How does a binder grip a surface where greasy side chains lie among charged ones and exposed backbone? Burying nonpolar surface pays, but any polar group stripped of water needs a new partner. That is the problem posed by this site on a cyclase from Chloroflexota, and our binder is a nanobody. Every structure and every change in binding here comes from computation, not experiment.

Target (possibly one domain of the protein): MNVKVIVSFEVEDWGHFKEKFDSFEPFRTEAGITANAHKQVGTANTVFIIGDAPSIEAFQAFSGSDAQAERMTSAGVKSAPNVVVLES

Starting nanobody: EVQLVESGGGLVQTGDSLRLSCAASGSNLLFSVAAWFRQAPGKQRELVARVDPLGGTKYADFAKVRFTISRDTAKQTVYLQMSSLRPEDTAVYYCAVRNWSLRYWGQGTQVTVSS

The two are predicted to dock like this:
């Protein structure tokens, strides 16, 4: 069952995060995930990711992988994410 | 903010069983890697067991037969069931949660196994 995913967190620098996030699109595509990153209006470094995954299990596998953890570290993520997964 | 609170430790005898609990808040175990670590006096903190978001588990060699990690995602609680306890299992046991690269620790709960 396809799901809509909304993830939010703090980063050290929005510009750096955005550049790295965009560069990692091939890894999301391989997992069947599409997503866009947005900076929250009125903040310097609060990021929202809005995306789609083919299932909650696919998102869980991708999001919980060591490779994704390393990528998010390199992108400057500095807080635990808030995660919302919705039926679509 | 992620907070982890361990409970269930104490003084037990060799051969006893004990269940440790870790209440998690500020994180969702459906999307986090949760783990138990332990640290005996004068030793490095070492992995006991971990559980990934899909429920897959991994155990240290010393724990594979005697210990079981589990979780209840509705209660946001992680458990470590320990059986056939031995004096060498004496340690402070720590709950940990990893969200991507960020790891959060509880305060620890003491387990002491007497002969």

Numbering runs sequentially along each chain, not by an antibody scheme, and all edits are in the binder. At the start, its CDR1 and CDR2 loops meet the target helix around Q60, while CDR3 reaches target F9, M72 and the loop from V77 to P81.

## Trial 1

What happens if we combine L30F, W100F, S101W and L102F?

Result: The design is predicted to bind far more tightly, and all these edits carry forward. Binder W101 gives up serine's hydrogen bond to target T73, but takes over target F9, M72 and V77 from the old W100 and bonds to the S79 backbone. Binder F100 now meets target F59 and V83, F30 adds target I56, and F102 shifts toward target A80. Fuller nonpolar burial probably helps, though no edit is isolated.

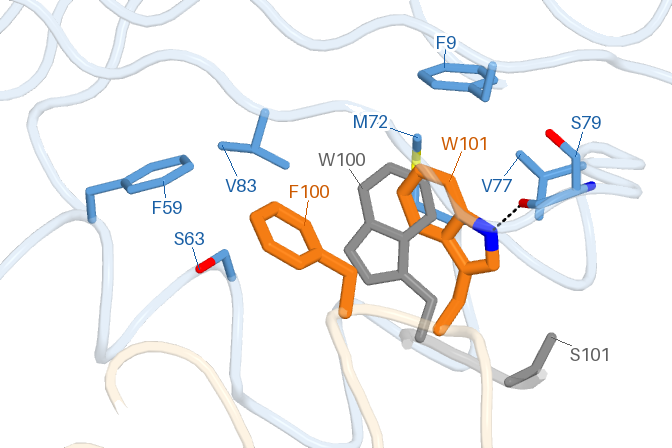
W100F and S101W near target F9, F59, M72 and V77, with old side chains gray, new ones orange and target residues blue. Here and below, any dashes link polar atoms that lie close in one sampled model; the text follows the consensus of the predictions, so the two can differ.

## Trial 2

What about F30R, P53I, F100W and F102L?

Result: This scores far below the best design so far. The variant has no reliable docked structure, so contacts cannot explain the drop.

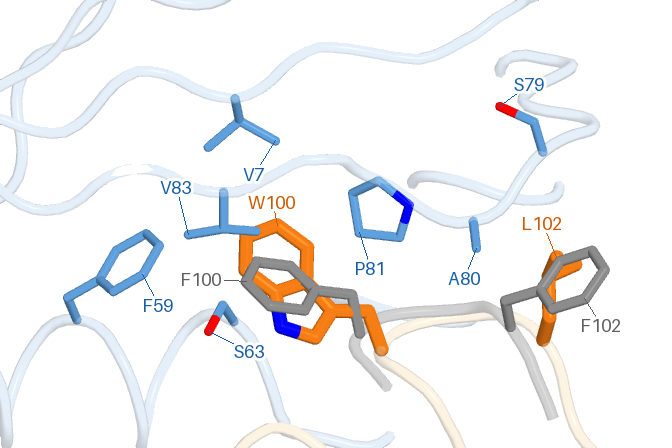
F100W and F102L with target F59, S79, A80 and V83.

## Trial 3

How do the branched side chains of F30T, V33T and F100I fare?

Result: Predicted binding is much weaker. Binder T30 keeps only its backbone hydrogen bond to target Q60, T33 finds no steady partner, and I100 loses target F59. Isoleucine may lack the ring's reach, but the edits share the blame.

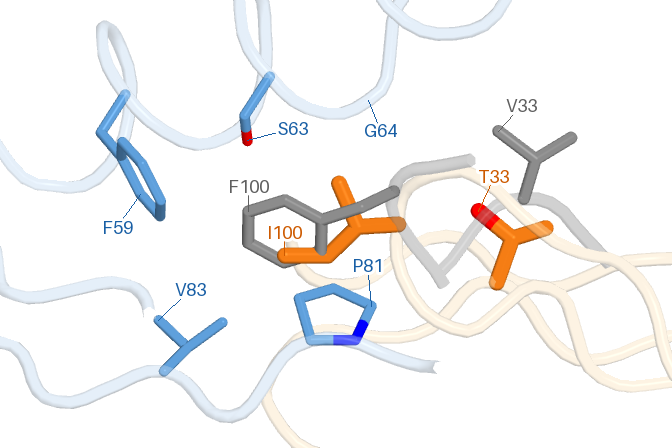
F100I and V33T with target F59, G64 and V83.

## Trial 4

Suppose we make F30L, L54V and W101P?

Result: The variant is predicted to bind far worse. Binder L30 loses target I56, and V54 loses target E57. Of tryptophan's partners, binder P101 retains only target M72, plausibly because proline is compact and cannot donate a hydrogen bond.

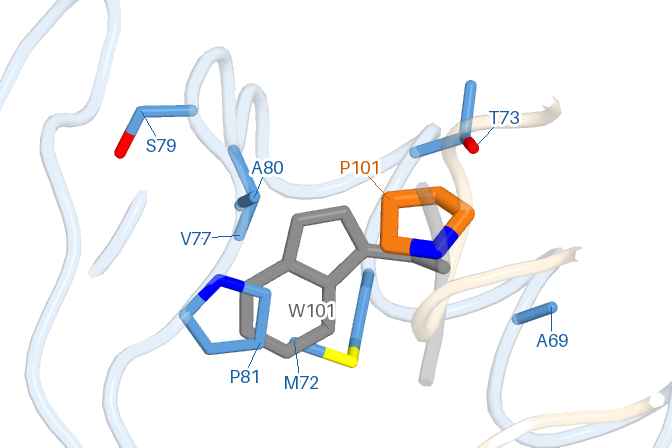
W101P with target M72, V77 and S79.

## Trial 5

Where do F30M, V33Y, L54M and F102Y take us?

Result: They score far below the best design so far. Binder Y33 gains a hydrogen bond to the target A61 backbone, and Y102 trades target S79 for P81. However, binder M30 only grazes the helix, M54 keeps just target E57, and F31 leaves target F59. Added contacts need not mean a better design.

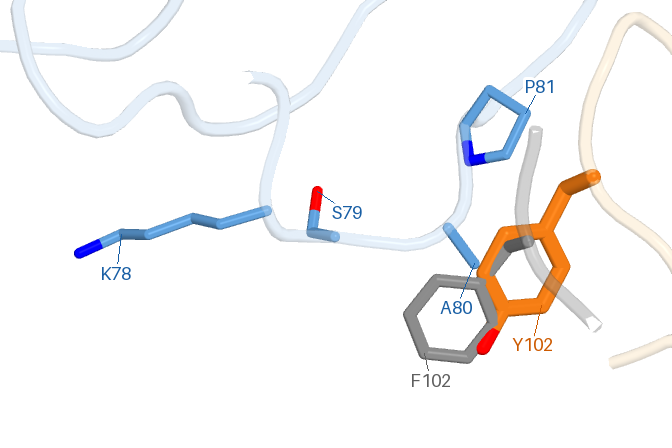
F102Y with target S79, A80 and P81.

## Trial 6

What follows from F30A, L54E, R98Y and F100L?

Result: Much weaker binding is predicted. No dependable pose emerges, so explanations are guesses. Tyrosine cannot replace binder R98's salt bridge to target D66, and binder E54 might be repelled by target E57.

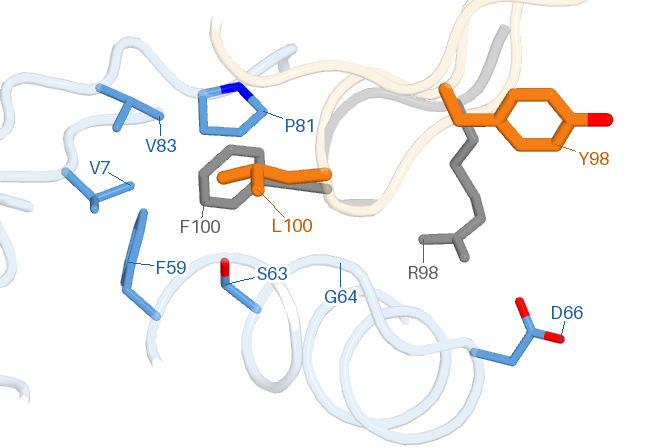
F100L and R98Y with target F59, G64 and D66.

## Trial 7

And the nonpolar substitutions R50L, L54F and F102M?

Result: This set is predicted to bind far worse. Binder F54 gains target I56, but M102 loses target S79, and L50 forfeits arginine's salt bridge to target D66. Losing that charge pair may matter, though it is not tested alone.

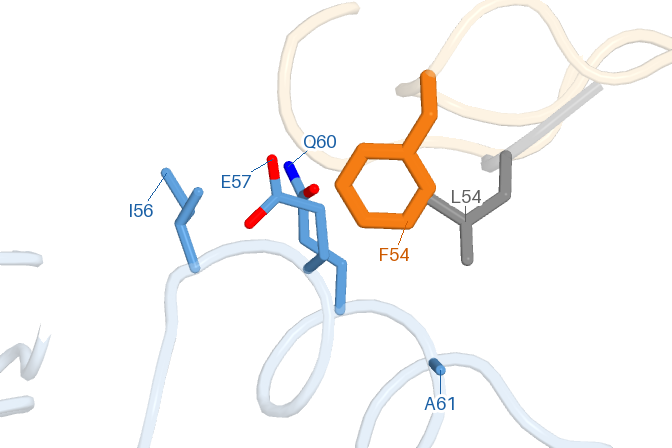
L54F with target I56, E57 and Q60.

## Trial 8

What does L54V do by itself?

Result: Predicted binding is essentially unchanged, and leucine stays. The shorter valine loses target E57 but keeps Q60 and A61, while binder P53 gains a backbone hydrogen bond to target Q60. This suggests that the other edits drove the drop in trial 4.

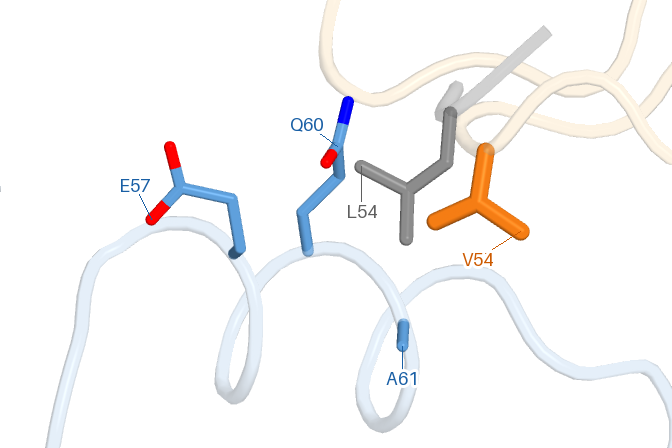
L54V with target E57, Q60 and A61.

## Trial 9

How about F30A, L54W and Y104R?

Result: The combination scores far below the best design so far. Binder L54 lay against the target helix and Y104 only brushed target A80, but the variant's placement is too uncertain to reveal a cause.

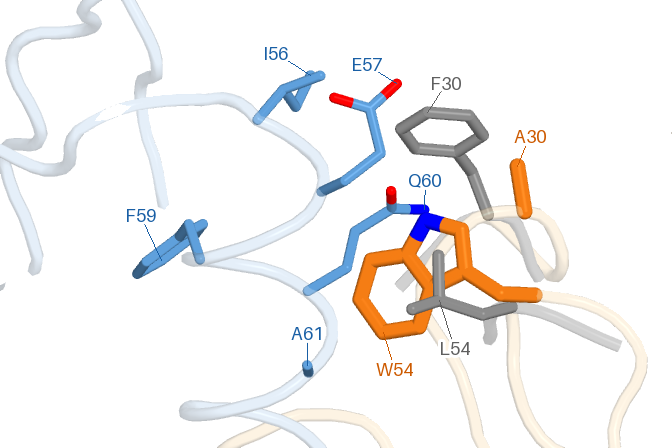
L54W and F30A, laid onto the earlier design's pose, with target I56, E57 and Q60.

## Trial 10

What if the only edit is N99Y?

Result: The design is predicted to bind more tightly, and Y99 carries forward. Asparagine hardly reached target P81, whereas tyrosine rests against it. An aromatic face suits proline's nonpolar ring, which probably explains the gain.

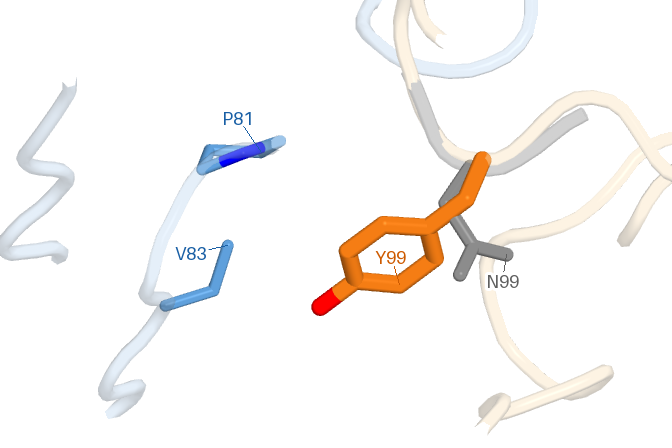
N99Y with target P81 and V83.

## Trial 11

What comes of N28D, F30P and R103K?

Result: This scores above the best design so far, and these edits are kept. Binder positions 28 and 103 have no steady target contact before or after. Binder P30 sheds the phenylalanine's packing but keeps the backbone hydrogen bond to target Q60, while Y99 gains target V83. Proline may stiffen the loop, but the contacts do not clearly explain the improvement.

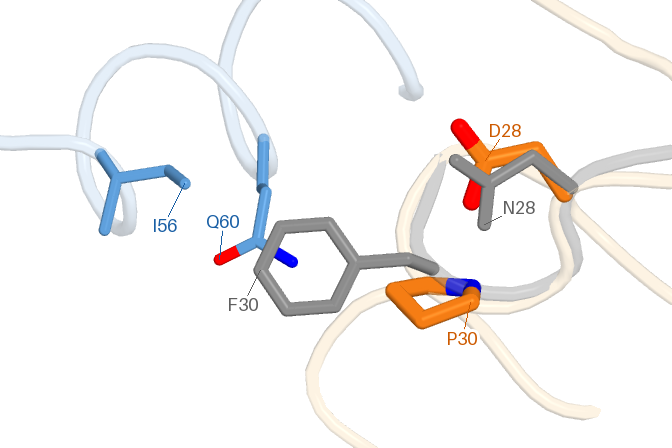
F30P and N28D with target I56 and Q60.

## Trial 12

How do the larger residues of P30R, L54Y, Y99W and F102W fare?

Result: Predicted binding is far weaker. Binder W99 adds a hydrogen bond to the target P81 backbone, and W102 adds target K78. Yet binder R30 loses the bond to target Q60, and Y54 trades target E57 and Q60 for A61. A looser hold on the helix may outweigh the additions.

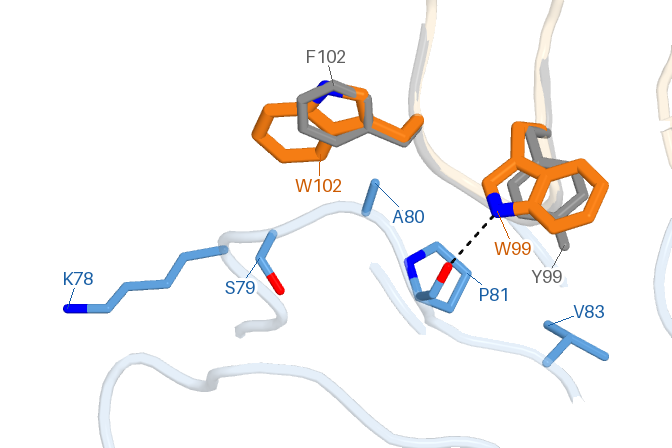
F102W and Y99W with target K78, P81 and V83.

## Trial 13

What do P30N, V33E, R50L and F102A bring?

Result: The variant is predicted to bind much worse. Binder N30 preserves the bond to target Q60, but E33 finds no partner and A102 scarcely reaches target A80. Binder L50 again gives up the salt bridge to target D66. Lost packing and lost charge pairing could both contribute.

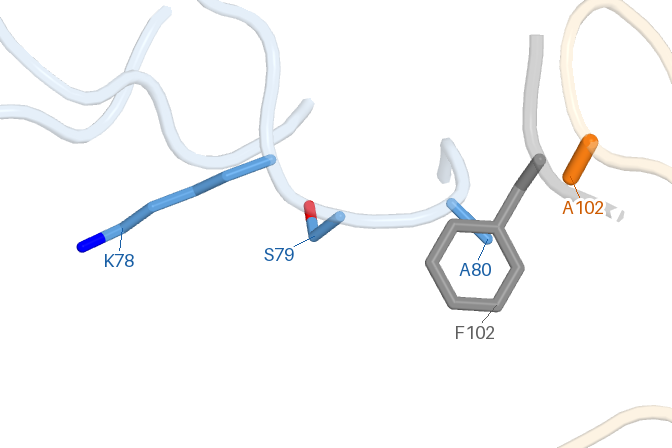
F102A with target K78, S79 and A80.

## Trial 14

Now consider P53I, Y99F and W101D: which way do they go?

Result: They score far below the best design so far. There is no trustworthy pose to inspect, although burying aspartate's charge among target F9, M72 and V77 would be expected to cost dearly.

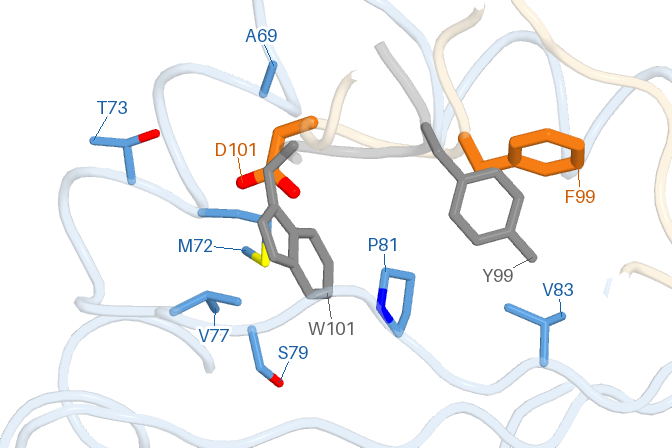
W101D and Y99F with target M72, V77 and P81.

## Trial 15

What happens when W101S restores the starting serine?

Result: Binding is predicted to be far weaker. Serine touches only target A69, losing the nonpolar pocket and the bond to the target S79 backbone. This lone edit shows how much the modelled interface relies on binder W101.

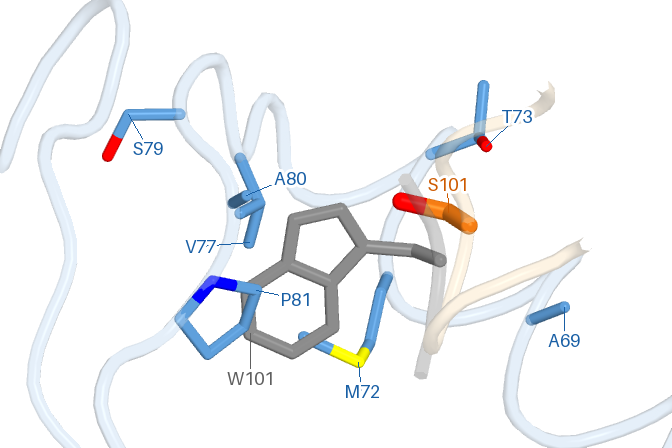
W101S with target A69, M72, V77 and S79.

## Trial 16

And W101L, with a nonpolar side chain there?

Result: It too is predicted to bind far worse. Leucine reaches target A69, M72, T73 and V77, but misses F9 and P81 and cannot bond to S79 through its side chain. Greasiness alone seems insufficient without tryptophan's breadth and ring NH.

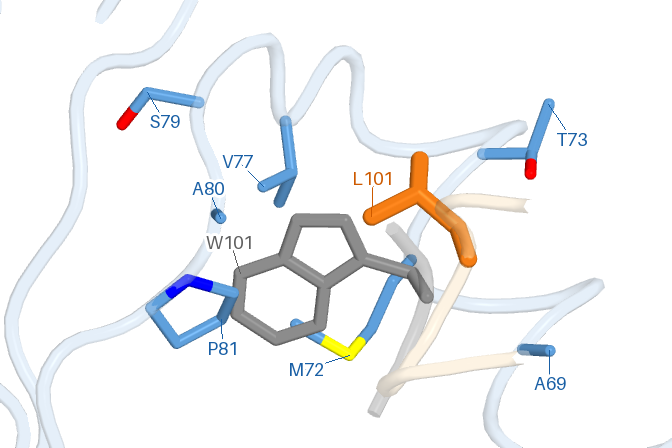
W101L with target M72, T73, V77 and S79.

## Trial 17

What does the flexible chain of F100M do?

Result: It scores below the best design so far. Methionine keeps target S63 and P81 and reaches V7, but loses F59 and V83. A flat, rigid ring probably fits this space better.

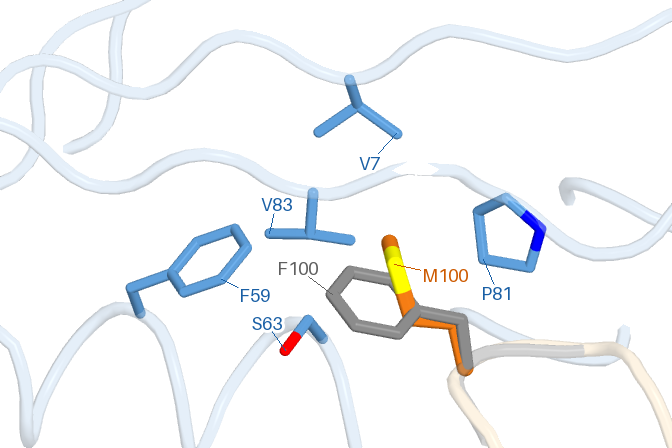
F100M with target V7, F59 and V83.

## Trial 18

How do P53S, L54I and F100Y combine?

Result: The design is predicted to bind much more weakly. Binder Y100 keeps phenylalanine's partners, but S53 and I54 lose steady contact, P30 loses its bond to target Q60, and F31 leaves target I56 and F59. Release of the helix is a likely cause, though the new hydroxyl may contribute.

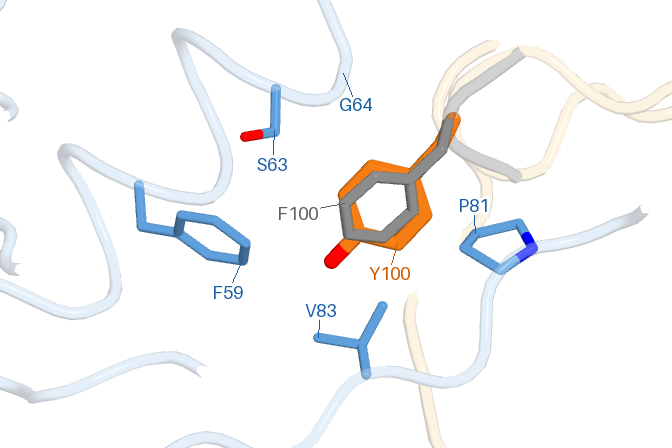
F100Y with target F59, S63, P81 and V83.

## What this target wants

The best design overall comes from trial 11. It is predicted to bind far more tightly than the start, with a confidently modelled interface.

Final nanobody: EVQLVESGGGLVQTGDSLRLSCAASGSDLPFSVAAWFRQAPGKQRELVARVDPLGGTKYADFAKVRFTISRDTAKQTVYLQMSSLRPEDTAVYYCAVRYFWFKYWGQGTQVTVSS

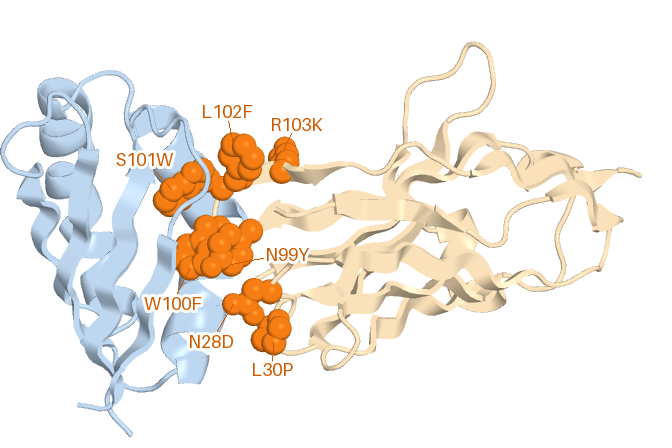
The final complex, with the target pale blue, the binder pale orange and side chains that differ from the start as orange spheres.

The predictions favor an aromatic CDR3. Single edits give the clearest support: binder W101 filling the pocket of target F9, M72 and V77 while bonding to the S79 backbone, F100 against target F59 and V83, and Y99 on target P81.

With less direct evidence, they favor binder F102 over target S79 and A80, and R50 and R98 paired with target D66. Along the helix, they favor keeping binder F31 and P53, a backbone hydrogen bond from P30 to target Q60, and a modest aliphatic residue at 54, either leucine or valine.

They argue against shrinking binder 101 or replacing the ring at 100 with a flexible chain. They also caution against removing the arginines, or adding bulk that wins new contacts while loosening the hold on the helix.